Side-chain swaps in a nanobody against a CHC2 zinc finger protein

The target is a CHC2 zinc finger domain-containing protein from Comamonadaceae.

Target sequence: MKHISRKPAASSRTPSGYTGFSKRPSAKSSWVEIDPSVVFEDLLPDLAHGNNGFAWACCVFHDDNNPSLCVNVESGWYKCMSSNCGATGSNIVGFVSRLLGYEYAETRDYLEQHYG

Starting nanobody, numbered sequentially along the chain: EVQLVESGGGLVQPGGSLRLSCAASGRTDSILAIGWFRQAPGKGRELVASITVFLNRPYYPDSVEGRFTISRDNAKRMVYLQMNSLRAEDTAVYYCAAKLWGDSSGSMAYWGQGTQVTVSS

Modelled complex:
Amino acid sequence: MKHISRKPAASSRTPSGYTGFSKRPSAKSSWVEIDPSVVFEDLLPDLAHGNNGFAWACCVFHDDNNPSLCVNVESGWYKCMSSNCGATGSNIVGFVSRLLGYEYAETRDYLEQHYG
Amino acid sequence: EVQLVESGGGLVQPGGSLRLSCAASGRTDSILAIGWFRQAPGKGRELVASITVFLNRPYYPDSVEGRFTISRDNAKRMVYLQMNSLRAEDTAVYYCAAKLWGDSSGSMAYWGQGTQVTVSS
Repeated sequence: MKHISRKPAASSRTPSGYTGFSKRPSAKSSWVEIDPSVVFEDLLPDLAHGNNGFAWACCVFHDDNNPSLCVNVESGWYKCMSSNCGATGSNIVGFVSRLLGYEYAETRDYLEQHYG
Repeated sequence: EVQLVESGGGLVQPGGSLRLSCAASGRTDSILAIGWFRQAPGKGRELVASITVFLNRPYYPDSVEGRFTISRDNAKRMVYLQMNSLRAEDTAVYYCAAKLWGDSSGSMAYWGQGTQVTVSS
């Protein structure tokens, strides 16, 4: 359901009981889970992998030769550690939205077309 | 910086075709995404076609897929939008817009002045 749905509040807990209803996405507009690692590898060619899914690259959001951008290839989280930039977000759609200048919904559609 | 100038808008009948042009000048080597947006009266701007340096296929939303085609001529610094099978709902001001490397704003940085497309019987 939460196909496009908000993530359940408080994350990991379900209410006691369940409703038994399910929803089917429409044919063309199904969201397909996109692996953030594939997207980051395409967008950040010098990505240097570390532990626990974290990786470093030169930031694409400001002009710098230092590898100041940290990403998590499992979650899509990112943060530029440069105090003059500070670009940050929690998921791959937000990353691409900031990079390309598209709205969030347009960015999801873009990613689905090219990675889905 | 980058300057973008659109041309080719006009009045066309439903089912007709029109080709828009976007001339780019300045730091065009720094463009990472360029595309066409449109804005109908009383609505926000919506993306209708884009090309990025990351992927070799253009993007189109469902509303224009199969009818609109974006293309780029790098030697002439031109981007085109071929619009076929036009409908009244395609009536809008069309803008060429670009995003450059190193822009942390999260929005398109450079916009043309816009060109009017009117689809009317």

All complexes described here are computed models, and all binding outcomes are predictions rather than measurements.

Round 1 makes T52S in CDR2 of the starting design, the first reference, and the swap pushes predicted binding downward. The binder's Thr52 rests against target Leu100 and Tyr110 and hydrogen-bonds to the tyrosine, whereas serine only grazes them. Serine keeps the hydroxyl but lacks the methyl group, which probably supplies packing and helps orient the side chain.

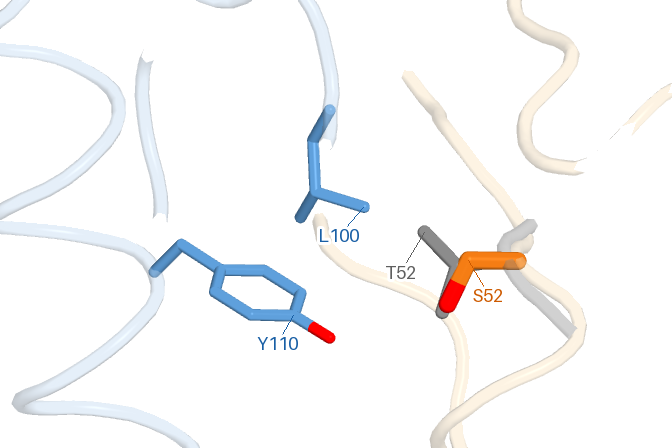
T52S beside target Leu100 and Tyr110, with the old side chain gray, the new one orange and the target residues blue. These views use one predicted model apiece and draw its polar contacts as dashes; some don't hold up in repeat predictions, and the text doesn't count them.

Round 2 tests M108K in CDR3, and the predicted strength of binding shrinks sharply. The binder's Met108 lies against target Tyr102, a good match of flexible nonpolar chain and aromatic ring. The variant cannot be placed reliably on the target, so its contacts are unknown, but burying a charge there may be costly.

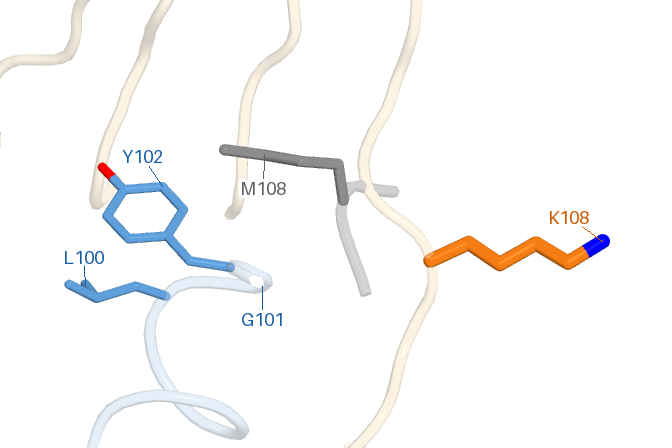
M108K laid onto the earlier pose, with target Leu100, Gly101 and Tyr102.

In round 3, G106E in CDR3 seems to leave modelled complex formation about the same as for the reference, which is retained. The binder's Gly106 only skims target Ser97, Arg98 and Gly101, while glutamate packs against Arg98 and forms a salt bridge with it. However, binder Ser104 loses its packing with target Phe61 and its backbone hydrogen bond to Arg98, so gain and loss may cancel.

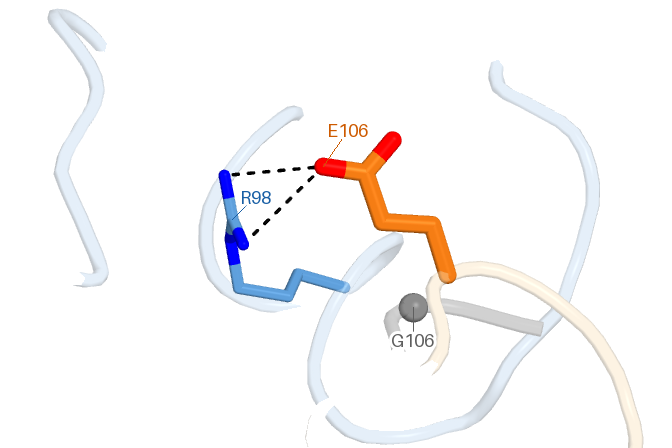
G106E with target Arg98.

With P58M in CDR2, the round 4 binder is expected to bind the target less well. Its Pro58 lightly touches target Gln113 and His114, and methionine brings a backbone hydrogen bond to His114. Binder Leu55 and Arg57 also reach target Asp42, but binder Leu32 and Thr52 come away from target Leu100, and Thr52 loses its bond to target Tyr110. These losses apparently outweigh the gains.

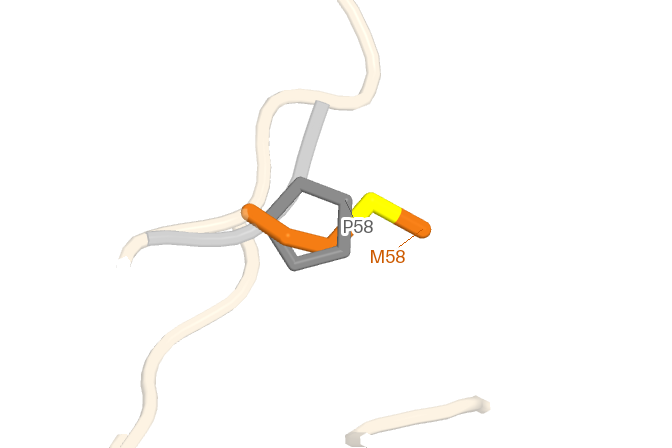
P58M, with no target residue near enough to be drawn.

Round 5 introduces T52Y, and predicted binding trails that of the reference. In place of threonine's contacts with target Tyr110, the new ring meets target Leu43, Leu99 and Leu100 and hydrogen-bonds to the Leu43 backbone. The pose shifts, parting binder Phe54 from Leu43 and Leu99 and binder Leu32 from Leu100. The large ring seems to win its contacts at its neighbours' expense.

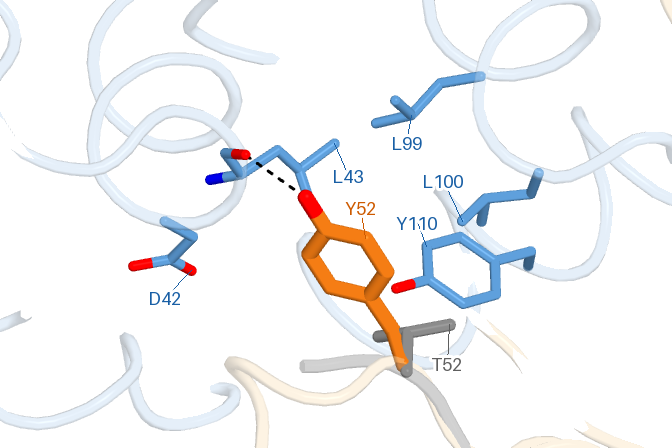
T52Y with target Asp42, Leu43, Leu99, Leu100 and Tyr110.

In round 6, F54N in CDR2 drives predicted binding down. The binder's Phe54 covers target Leu43, Leu99 and Leu100, whereas the small, polar asparagine finds no lasting partner. Binder Arg57 gains a salt bridge to target Asp42, but binder Thr52 and Leu55 lose contacts with target Tyr110. In this pose, the leucine patch appears to need a nonpolar cover.

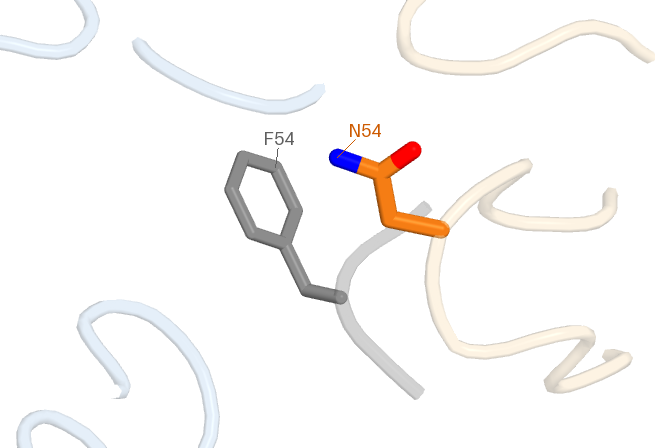
F54N, with no target residue within drawing range.

For the W101L variant of round 7, the computed strength of binding falls. Both side chains at this CDR3 position pack against target Val60, although binder Leu32 loses its hold on target Leu100 in the variant. Leucine may be too small to replace the broad face of tryptophan.

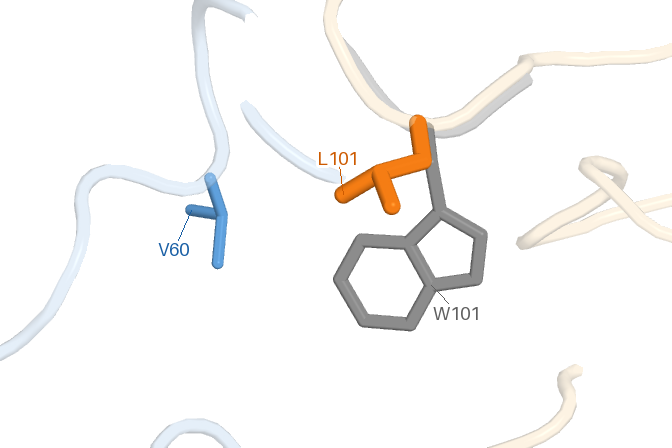
W101L with target Val60.

Round 8 makes A33V in CDR1, which is predicted to favor complex formation relative to the reference. The binder's Ala33 scarcely reaches target Leu100 and Tyr102, while valine's extra methyl groups bring it against Leu100. The pose shifts: binder Arg57 gains a salt bridge to target Asp42 and both packs and hydrogen-bonds with target Tyr110, while binder Thr52 loses its grip on Leu100 and Tyr110. Better nonpolar filling and the rearrangement may both contribute. The A33V design becomes the reference.

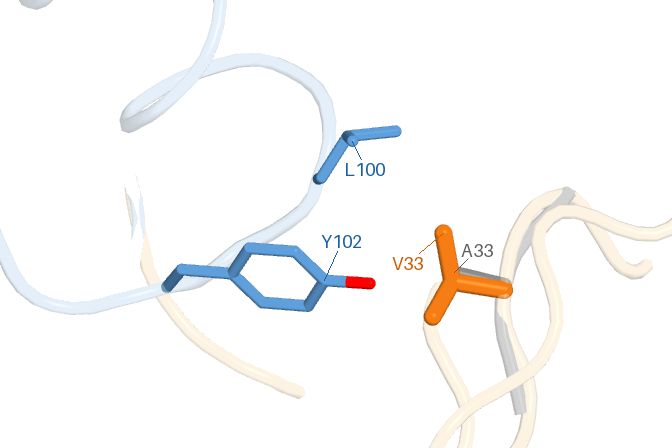
A33V with target Leu100 and Tyr102.

With G106I added in round 9, the binder is predicted to bind more weakly. Isoleucine leans on target Arg98, which glycine hardly touches, but binder Ser104 again loses contacts with target Phe61 and Arg98, and binder Arg57 loses its bond to target Tyr110. Both side chains tried here thus seem to disturb the loop, and isoleucine offers no salt bridge in return.

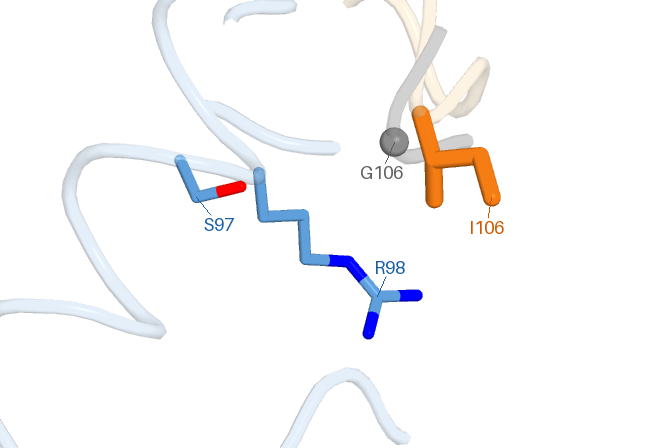
G106I with target Ser97 and Arg98.

Round 10 repeats W101L, now alongside A33V, and modelled binding falls short of the reference. Leucine still contacts target Val60, as tryptophan does, so the contacts do not explain the drop. Its occurrence in both backgrounds suggests a preference for the larger aromatic side chain.

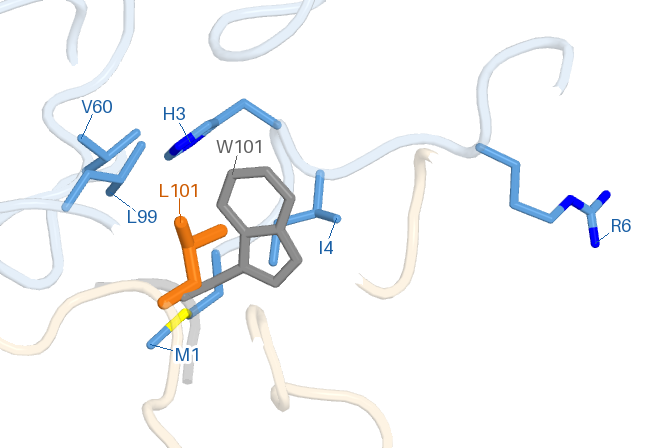
W101L with target residues including His3, Ile4, Val60 and Leu99.

In round 11, T52V pushes predicted binding upward. In the pose adopted after A33V, binder Thr52 only brushes target Leu100, Tyr102 and Tyr110. Valine packs against Leu100 and Tyr110, and binder Tyr59 gains contact with target Glu106. With the hydrogen bond already gone, exchanging hydroxyl for methyl probably suits the nonpolar surroundings while keeping a compact branched shape that serine and tyrosine lack. The reference is now A33V/T52V.

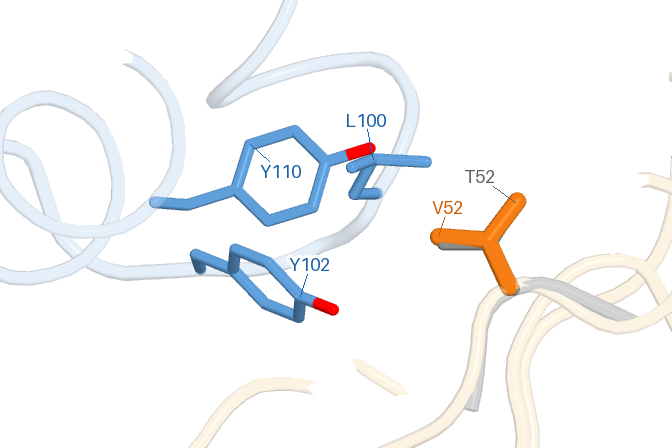
T52V with target Leu100, Tyr102 and Tyr110.

For S104P in CDR3, tested in round 12, the predicted strength of binding persists, and the reference stands. Proline has no amide hydrogen and gives up serine's backbone-to-backbone bond with target Phe61. It keeps the packing against Phe61 and the backbone bond to target Arg98, and its rigidity may offset the loss.

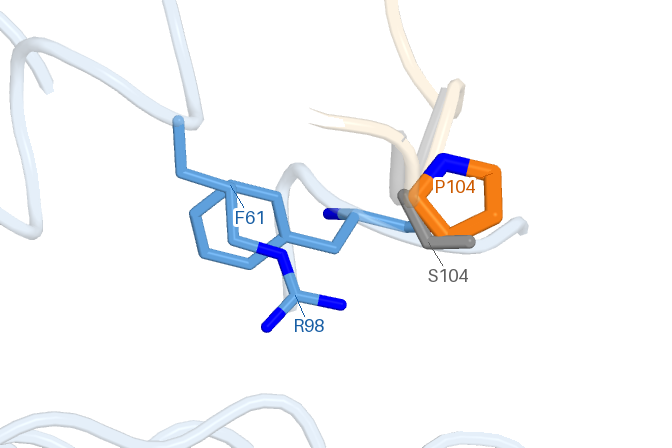
S104P with target Phe61 and Arg98.

Round 13 makes K99W in CDR3, which is predicted to strongly disfavor complex formation. The binder's Lys99 hydrogen-bonds to the backbone of target Arg98 and Leu99 and runs along Leu99, Leu100 and Gly101. This is the end of a target helix, where exposed carbonyls suit a positive amine. The variant yields no dependable pose, but a bulky indole is unlikely to reproduce that arrangement.

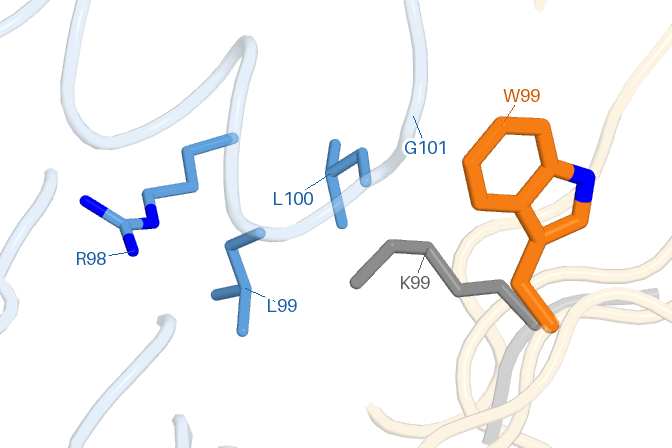
K99W laid onto the earlier pose, with target Arg98, Leu99, Leu100 and Gly101.

With R57S in CDR2, the round 14 binder is expected to bind about as well as the reference, and the swap is not kept. The binder's Arg57 forms a salt bridge with target Asp42, bonds to Tyr115 and lies against Tyr110 and His114. Serine instead hydrogen-bonds to the latter two, while binder Val33 gains target Tyr102 and binder Leu55 gains Asp42. The salt bridge therefore looks replaceable.

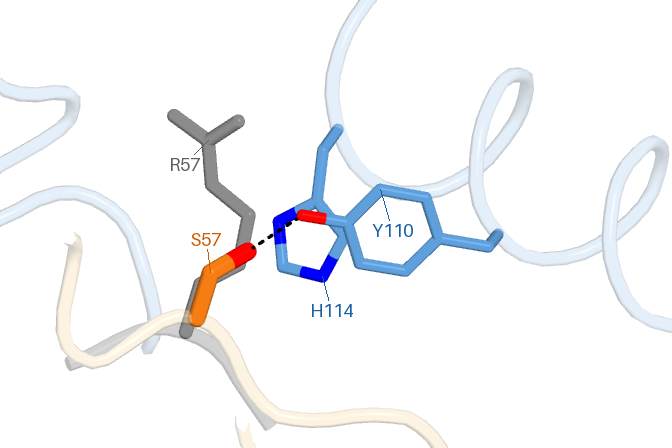
R57S with target Tyr110 and His114.

Predicted binding by the P58S variant in round 15 resembles that of the reference, so proline stays. Both residues hydrogen-bond to target His114 through the binder's backbone, an interaction that need not depend on the side chain.

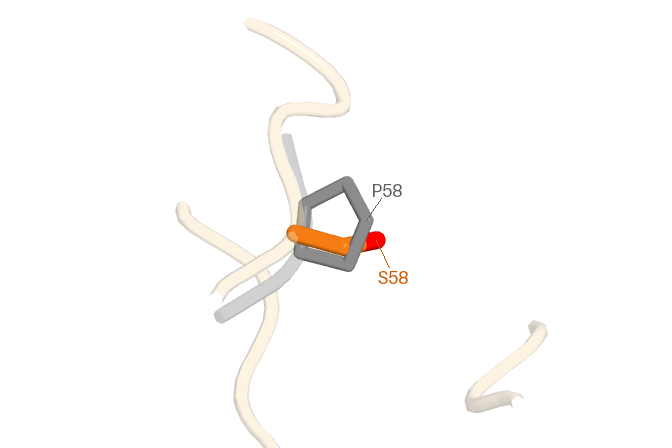
P58S, with no target residue close enough to appear.

In round 16, Y59W in CDR2 lowers predicted binding. The binder's Tyr59 lies along a target helix, touching Glu106, Asp109, Tyr110 and Gln113 and hydrogen-bonding to Asp109. Tryptophan keeps much of the packing but loses that bond and the Gln113 contact, which suggests that a well-placed hydroxyl matters more here than ring area.

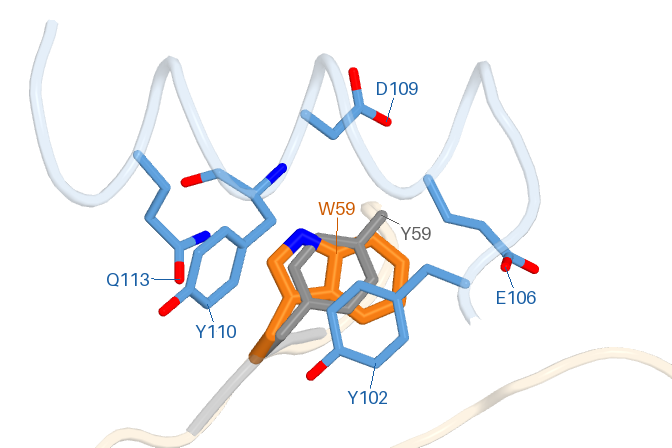
Y59W with target Tyr102, Glu106, Asp109, Tyr110 and Gln113.

Round 17 revisits F54N on the A33V/T52V reference, and the computed strength of binding holds roughly steady. Binder Phe54 now packs only against target Leu43. Asparagine grazes target Asp42, and binder Leu55 settles against the same residue. The swap probably costs less than in round 6 because the ring no longer covers target Leu99 and Leu100. It is not carried forward.

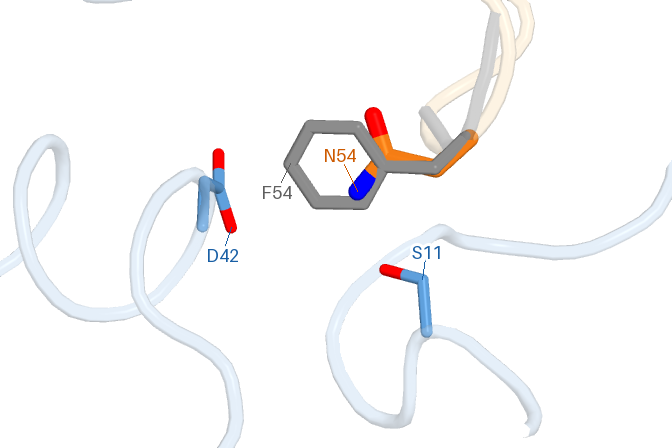
F54N with target Ser11 and Asp42.

Relative to the reference, G102I in round 18 seems to disfavor modelled complex formation. The binder's Gly102, in CDR3, shares a backbone-to-backbone hydrogen bond with target Val60. Isoleucine adds packing against target Val60, His62 and Asp63 but loses that bond, perhaps because branching next to the backbone restricts the loop's shape.

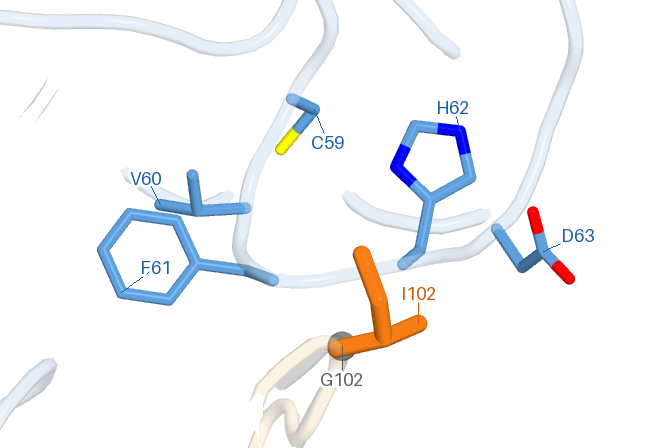
G102I with target Cys59, Val60, Phe61, His62 and Asp63.

With G102F in place in round 19, the binder is predicted to bind the target better. Phenylalanine packs against target Val60, His62 and Asp63, as isoleucine does, yet preserves glycine's backbone bond to Val60. Its ring sits beyond an unbranched carbon, which plausibly lets it add surface without straining the backbone. The swap is kept.

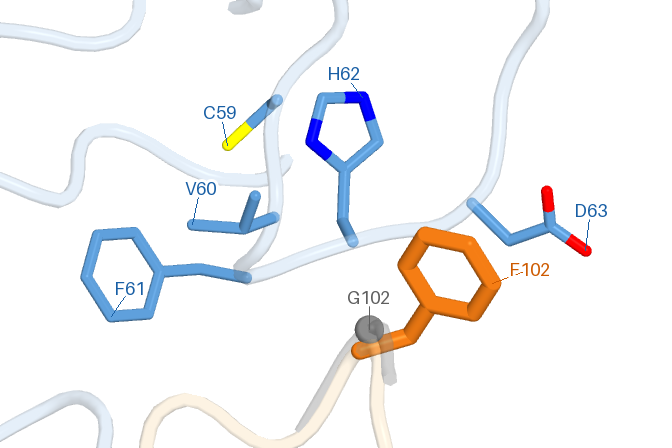
G102F with target Cys59, Val60, Phe61, His62 and Asp63.

The best design overall is A33V/T52V/G102F. It is predicted to bind far better than the starting nanobody, and its interface is modelled with confidence.

Final sequence: EVQLVESGGGLVQPGGSLRLSCAASGRTDSILVIGWFRQAPGKGRELVASIVVFLNRPYYPDSVEGRFTISRDNAKRMVYLQMNSLRAEDTAVYYCAAKLWFDSSGSMAYWGQGTQVTVSS

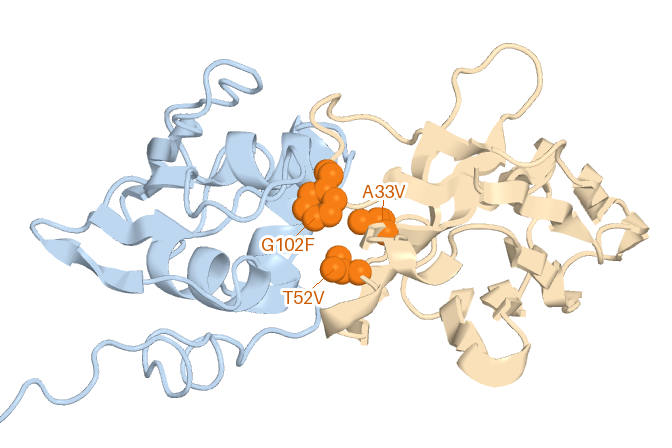
The final complex, with the target pale blue, the binder pale orange and the side chains changed by A33V/T52V/G102F as orange spheres.

Taken together, the predictions favor a binder that fits closely around target Leu100, Tyr102 and Tyr110. Compact nonpolar side chains suit binder positions 33 and 52, although Val52 is tested only in the presence of Val33. Around them, the models prefer methionine at binder position 108, lysine at 99 to meet the backbone at the end of the target helix, and tyrosine at 59 to bond with target Asp109. Against the target loop from Val60 to Asp63, they favor aromatic residues at binder positions 101 and 102, with the backbone bond to Val60 intact.

The predictions weigh most heavily against lysine at binder position 108 and tryptophan at 99. They also disfavor serine or tyrosine at 52, tryptophan at 59, leucine at 101, isoleucine at 102 or 106 and, in the starting pose, asparagine at 54 or methionine at 58. Once both valines are present, positions 54, 57, 58 and 104 tolerate the swaps tried without benefiting from them. Added contacts alone do not ensure a predicted gain against this target, since a larger side chain can displace the packing and backbone bonds already in place.